Side-chain substitutions in a nanobody against a Streptomyces CinA-domain protein

The target was a CinA C-terminal domain-containing protein from Streptomyces, and the sequence used may represent a single domain of it. The site was mainly helical, with an adjoining loop and strand, and offered a mixture of charged, polar and hydrophobic side chains.

Target sequence: MTDDHAAWGGLEEYADVFLQPALRAVQDLCERRGGKLESLTCDAVPGATGDVVVAATAVVLFRGRRCVFRRGIWPPSHPAATRAAIFASVLEERLLTQVHLLLGDDTSPVAL

Starting nanobody sequence: EVQLVESGGGLVQAGGSLRLSCVASGITIRNRTMAWYRQPPGNERDWVATILRRGTLYADSVKGRFTVSRDNAKNTLYLQMNSLEPEDTATYYCWDYLYKIWGQGTLVTVSS

In silico complex, binder last:
Amino acid sequence: MTDDHAAWGGLEEYADVFLQPALRAVQDLCERRGGKLESLTCDAVPGATGDVVVAATAVVLFRGRRCVFRRGIWPPSHPAATRAAIFASVLEERLLTQVHLLLGDDTSPVAL
Amino acid sequence: EVQLVESGGGLVQAGGSLRLSCVASGITIRNRTMAWYRQPPGNERDWVATILRRGTLYADSVKGRFTVSRDNAKNTLYLQMNSLEPEDTATYYCWDYLYKIWGQGTLVTVSS
Repeated sequence: MTDDHAAWGGLEEYADVFLQPALRAVQDLCERRGGKLESLTCDAVPGATGDVVVAATAVVLFRGRRCVFRRGIWPPSHPAATRAAIFASVLEERLLTQVHLLLGDDTSPVAL
Repeated sequence: EVQLVESGGGLVQAGGSLRLSCVASGITIRNRTMAWYRQPPGNERDWVATILRRGTLYADSVKGRFTVSRDNAKNTLYLQMNSLEPEDTATYYCWDYLYKIWGQGTLVTVSS
């Protein structure tokens, strides 16, 4: 039985190395700004050209509201380790930007 | 409006060196995930190098010869190219993964 690992093109294999900094950065921003990161999940989905795309979904709770951010990562043309590194770096950028906009700046400037 | 403008291309002899620049406007390049790609005449764009929030990645064909870097004060991404070979002849493009924008390109011709 093929598992979700194969559908991710090996990305899940590297998740602990590459996704944890993004998770930690977003959690830290949420905590500083009075929000809470409720979940961060990733799914492999078909892209517009039939390629597999990894979509990350983050749910942030802020002042009684659930805010959902869903972002896809391409291109799948890189080797798995390279693709995972780029995915994690871009994911961190996207989530920090969206959460920063949602939560405002409770502290002095946060470099995004 | 976000723009990327490449420069520094030209004609260079094999074995020579050249430094390309990509000046960004409308965004701050600090901690951003960005890349250099190249398009050889009559071919598709090939990945060259990526600068991550933390770290750098290189295509096998350029590793050890090319170095990607950035100067945050000048809001500029660089590609230092050493030990150039005729196979490095291409139009070089700067790419931002978050906004998914290309620059206009700068032509590098390496003659034997």

All judgments of binding came from scoring predicted interfaces, so structures and outcomes alike were computed, not measured. Residues are numbered sequentially along each chain, not by an antibody scheme, and every substitution was made in the nanobody.

In the starting model, the nanobody's binding loops, CDR1, CDR2 and CDR3, lay against the target helix bearing Thr82, Ala85, Ile86, Ser89, Val90, Glu92, Glu93 and Arg94. Thr33 of CDR1 hydrogen-bonded to the target's Ser89 and Glu93, while Trp47 of the nanobody framework rested on the target's His78 and Thr82. Each variant was built on, and compared with, the best design so far.

The first variant, with tyrosine in place of Arg32 in CDR1, scored below the starting design. Both side chains only grazed the target's Glu93, and the nanobody's Trp47 gained contact with the target's Pro79. These contacts did not explain the decline, although removing a positive charge near a glutamate may have contributed.

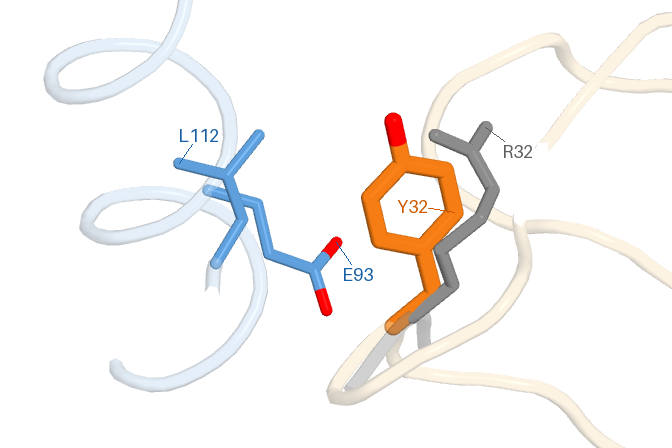
Tyrosine in place of Arg32, near target Glu93 and Leu112, with the old side chain gray, the new one orange and target residues blue. These views use one predicted model apiece and draw its polar contacts as dashes; a bond that most other predictions lack is treated as absent in the text.

Asparagine in place of Arg53 in CDR2 was expected to hurt. The arginine had lain against the target's Glu92 and Glu93, forming a salt bridge with Glu92 and a backbone hydrogen bond with Ser89. The variant could not be placed reliably on the target. Asparagine is short and neutral, and presumably could supply neither the reach nor the charge of arginine.

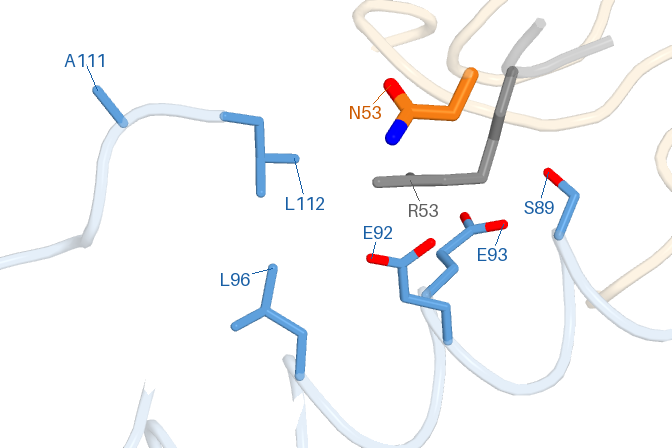
Asparagine in place of Arg53, with target Ser89, Glu92, Glu93 and Leu96.

Asparagine in place of Leu57, also in CDR2, was predicted to be beneficial. Leucine had packed against the target's Thr82 and Ile86, whereas asparagine touched Thr82 and hydrogen-bonded to it, as an amide can with a threonine. The whole pose also shifted, however, so the gain could not be assigned to that bond alone. The nanobody's Arg53 lost its contacts with the target's Ser89 and Glu93 and approached the target's Arg33, and the nanobody's Lys100 came close to the target's Arg71. This variant became the best design so far.

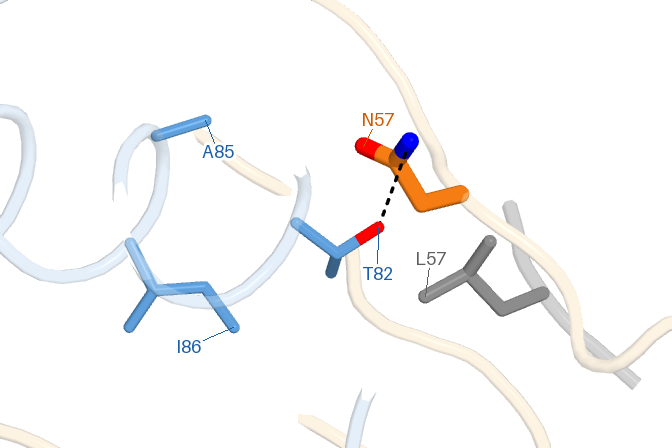
Asparagine in place of Leu57, with target Thr82, Ala85 and Ile86.

Glutamate in place of Lys100 in CDR3 was expected to enhance affinity. The lysine had set a positive charge beside the target's Arg71, on the strand, and glutamate replaced that pairing with a salt bridge. The nanobody's Leu98 also gained a backbone hydrogen bond to Arg71. Turning a likely repulsion into an attraction offered a simple explanation, and the substitution was carried forward.

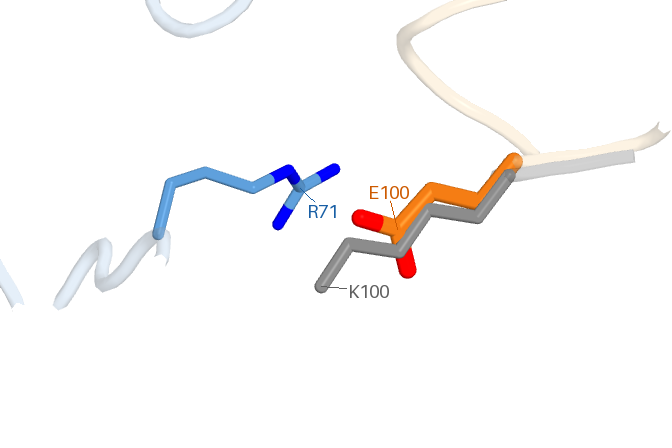
Glutamate in place of Lys100, with target Arg71.

The calculation strongly disfavored glutamate in place of Tyr97 in CDR3. The tyrosine had covered the target's Ile86 and Val90 and hydrogen-bonded to His78, and no dependable pose emerged without it. A carboxylate is costly to strip of water and was probably ill suited to this hydrophobic patch.

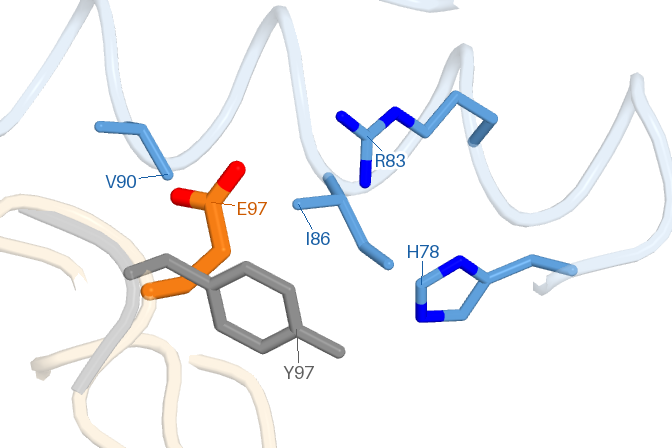
Glutamate in place of Tyr97, overlaid on the earlier design's pose, with target His78, Arg83, Ile86 and Val90.

Histidine in place of Tyr97 scored far below the best design so far. Its ring still lay on the target's Ile86 and Val90, but the hydrogen bond to His78 was gone. A smaller, more polar ring apparently could not reach that partner and may have covered the hydrophobic patch less well.

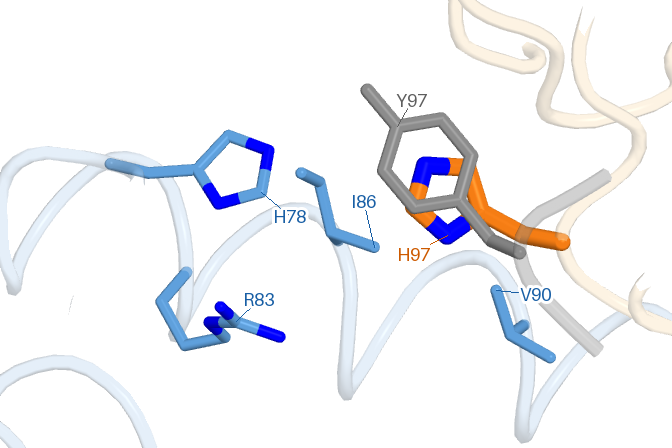
Histidine in place of Tyr97, with target His78, Arg83, Ile86 and Val90.

Leucine in place of Tyr97, together with asparagine in place of Tyr99, was predicted to be highly deleterious. The complex had no well-defined pose. Because Tyr99 had made no persistent contact with the target, loss of the ring and hydroxyl at position 97 was the likelier cause, although the paired change could not establish this.

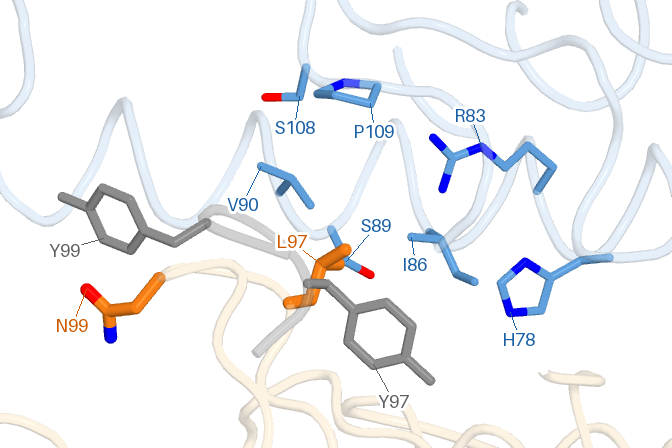
Leucine in place of Tyr97 and asparagine in place of Tyr99, with nearby target residues including His78, Ile86 and Val90.

Glycine in place of Asn31 and lysine in place of Arg32, both in CDR1, were together expected to help. Position 31 only brushed the target's Glu93 before and after, but the lysine packed against Glu93 and formed a salt bridge that the arginine had not made. In CDR2, Arg53 recovered its backbone hydrogen bond to the target's Ser89, and Arg54 paired with the target's Glu92, though it also neared the target's Arg33. Lysine may have fitted the approach to Glu93 better, or glycine may have let the loop adjust. Their contributions were not separated, and both were kept.

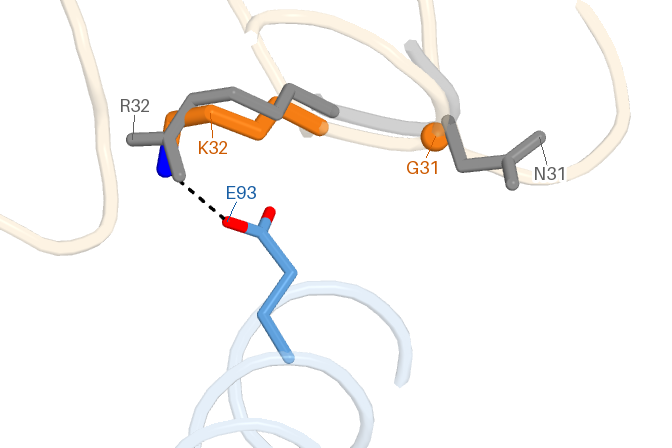
Glycine in place of Asn31 and lysine in place of Arg32, with target Glu93.

Valine in place of Leu98 in CDR3 was expected to reduce affinity sharply. Leucine had nestled against the target's Val90, Glu93 and Arg94 while its backbone bonded to Arg71, and valine retained only the contact with Glu93. The nanobody's Arg54 also lost its salt bridge to the target's Glu92, although Asn57 gained a hydrogen bond to the target's Thr82. Valine is shorter and branches nearer the backbone, so it probably could not fill the same space.

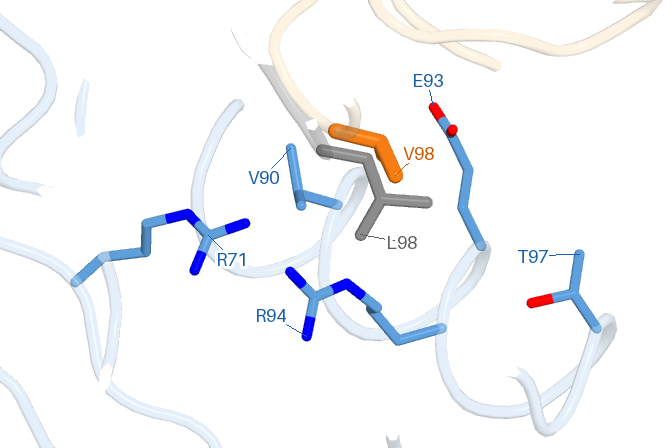
Valine in place of Leu98, with target Arg71, Val90, Glu93, Arg94 and Thr97.

Proline in place of Leu98 was also strongly disfavored by the calculation. No trustworthy arrangement of the complex was found. Proline lacks the reach of leucine, restricts the backbone and has no amide hydrogen to donate, any of which could have disturbed both the packing and the bond to the target's Arg71.

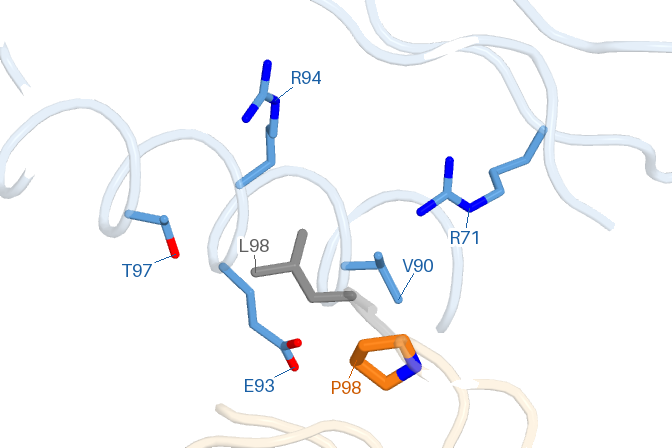
Proline in place of Leu98, with target Arg71, Val90, Glu93, Arg94 and Thr97.

Phenylalanine in place of Leu52 in CDR2 was predicted to be neutral and was not retained. The ring kept leucine's contacts with the target's Ala85 and Ile86 but not with Ser89, which also lost its packing with the nanobody's Thr33 and its bond to Arg53. In exchange, the nanobody's Asn57 hydrogen-bonded to the target's Thr82, Glu100 packed against the target's Arg71, and Arg54 moved away from the target's Arg32. Gains and losses appeared to cancel.

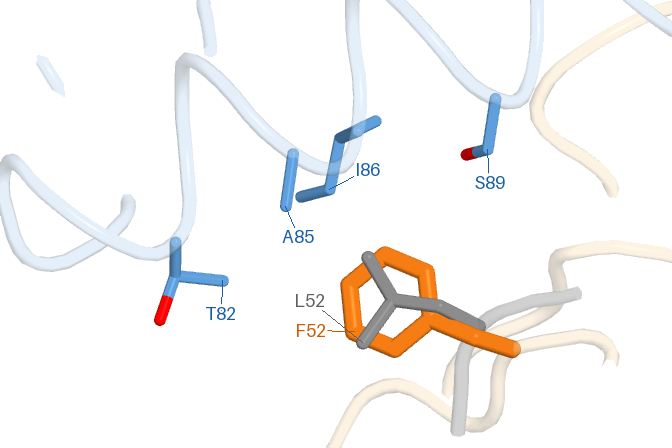
Phenylalanine in place of Leu52, with target Thr82, Ala85, Ile86 and Ser89.

A variant with histidine in place of Thr50 in CDR2 and methionine in place of Tyr97 scored far below the best design so far. Both original residues had packed on the target's Ile86, and the new pair gave no credible pose. Histidine may have crowded that surface, and methionine lacked tyrosine's ring and hydroxyl, but either or both could have been responsible.

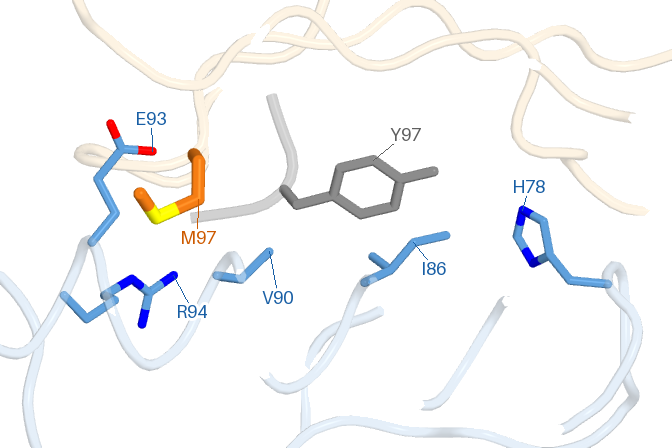
Methionine in place of Tyr97, with target His78, Ile86, Val90, Glu93 and Arg94.

Phenylalanine in place of Tyr97 was expected to hurt. It preserved the packing against the target's His78, Ile86 and Val90 but lost the hydrogen bond to His78. Since these side chains differ only by a hydroxyl, the comparison isolated that group's predicted value. The penalty was smaller than for the other replacements here, suggesting that the large hydrophobic ring mattered as well.

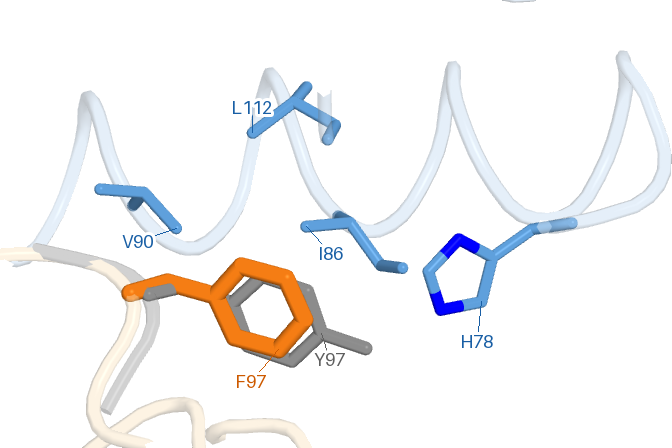
Phenylalanine in place of Tyr97, with target His78, Ile86, Val90 and Leu112.

Tyrosine in place of Arg53, combined with glutamate in place of Arg54, was predicted to be deleterious. Both arginines had formed salt bridges with the target's Glu92, despite lying near its positively charged Arg32 and Arg33 region, and neither replacement held a lasting contact. The nanobody's Leu52 also left the target's Ser89. New contacts from the nanobody's Thr33, Trp47 and Trp95, to the target's Ile86, His78 and Val110 respectively, did not compensate. Attraction to Glu92 seemed to have outweighed the nearby repulsion.

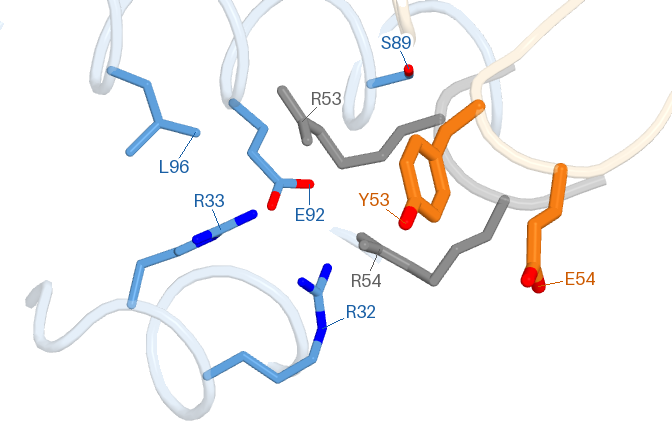
Tyrosine in place of Arg53 and glutamate in place of Arg54, with target Arg32, Arg33, Ser89, Glu92 and Leu96.

Glutamate in place of Arg30 and leucine in place of Met34, both in CDR1, were expected to make little difference. Neither position engaged the target consistently before or after, which probably explained why even a charge reversal was tolerated. The pair was not adopted.

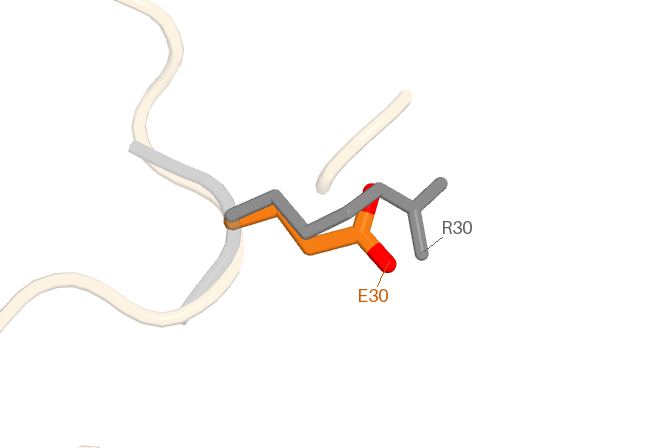
Glutamate in place of Arg30, with no target residue close enough to be drawn.

Alanine in place of Glu100 was expected to reduce affinity greatly. A methyl group could not maintain the salt bridge to the target's Arg71, and the pose became uncertain. This supported a role for the negative charge, although earlier designs had found a pose with lysine here, so the missing bridge may not have been the whole explanation.

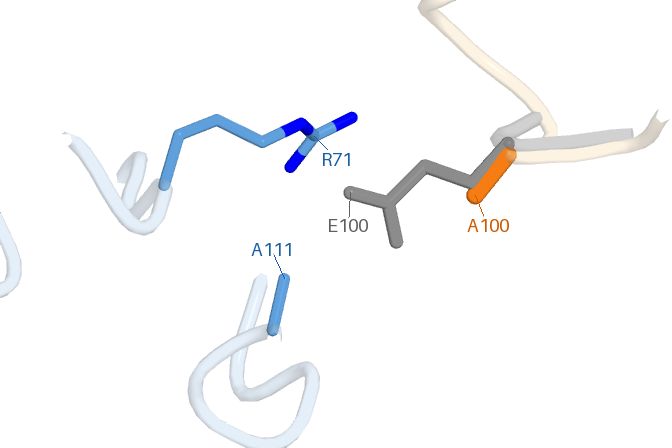
Alanine in place of Glu100, overlaid on the earlier design's pose, with target Arg71 and Ala111.

Leucine in place of Asn57, along with leucine in place of Tyr99, scored level with the best design so far, which was kept. In that design Asn57 touched the target's Thr82 without its earlier hydrogen bond, and the restored leucine did likewise. Position 99 stayed clear of the interface with either side chain.

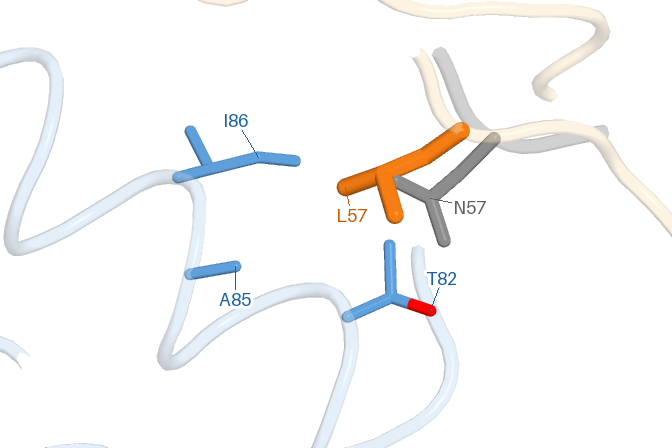
Leucine in place of Asn57, with target Thr82, Ala85 and Ile86.

Leucine in place of Asn57, this time with leucine in place of Met34, was predicted to be neutral and was set aside. Leu57 only skimmed the target's Thr82, Ala85 and Ile86, position 34 remained out of contact, and the nanobody's Trp47 lost its packing on the target's Pro79. The earlier advantage of asparagine thus appeared to depend on the surrounding sequence and pose.

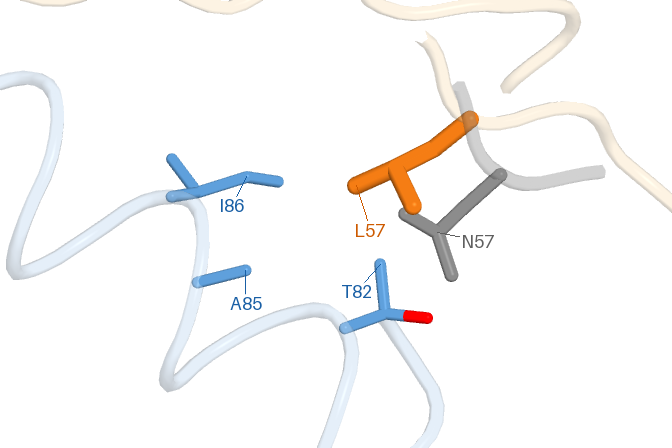
Leucine in place of Asn57 in the variant also carrying Leu34, with target Thr82, Ala85 and Ile86.

The best design overall carried Gly31, Lys32, Asn57 and Glu100. It scored far above the starting nanobody, and its interface was predicted with confidence.

Final nanobody sequence: EVQLVESGGGLVQAGGSLRLSCVASGITIRGKTMAWYRQPPGNERDWVATILRRGTNYADSVKGRFTVSRDNAKNTLYLQMNSLEPEDTATYYCWDYLYEIWGQGTLVTVSS

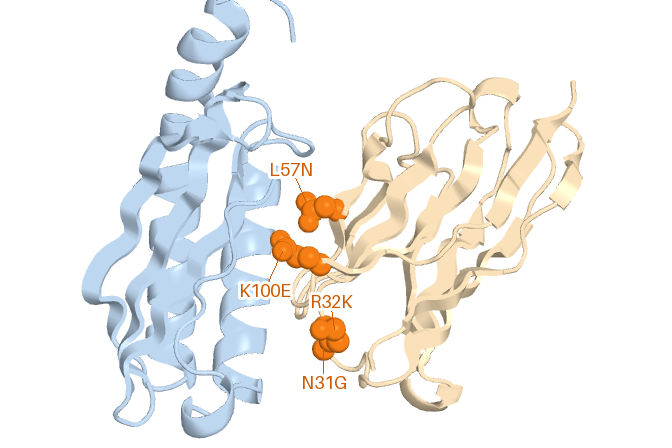
The final complex, with the target pale blue, the nanobody pale orange and side chains that differ from the start as orange spheres.

For this target, the predictions favored a hydrophobic center flanked by complementary charges. CDR3 was the most sensitive region. It needed tyrosine at position 97 to cover the target's Ile86 and Val90 and bond to His78, leucine at 98 to fit against Val90, Glu93 and Arg94, and glutamate at 100 to meet Arg71. The target's acidic Glu92 and Glu93 were best matched by the nanobody's Arg53 and Arg54 and by Lys32, which was tested alongside Gly31. The nanobody's Thr33 and framework Tyr37 and Trp47 also made contacts but were never varied. Position 52 accepted leucine or phenylalanine, position 57 ultimately accepted asparagine or leucine, and positions 30, 34 and 99 appeared tolerant. The calculations argued against replacing Tyr97 even conservatively, shortening or constraining Leu98, placing lysine or alanine opposite the target's Arg71, and removing the positive charges that faced its glutamates.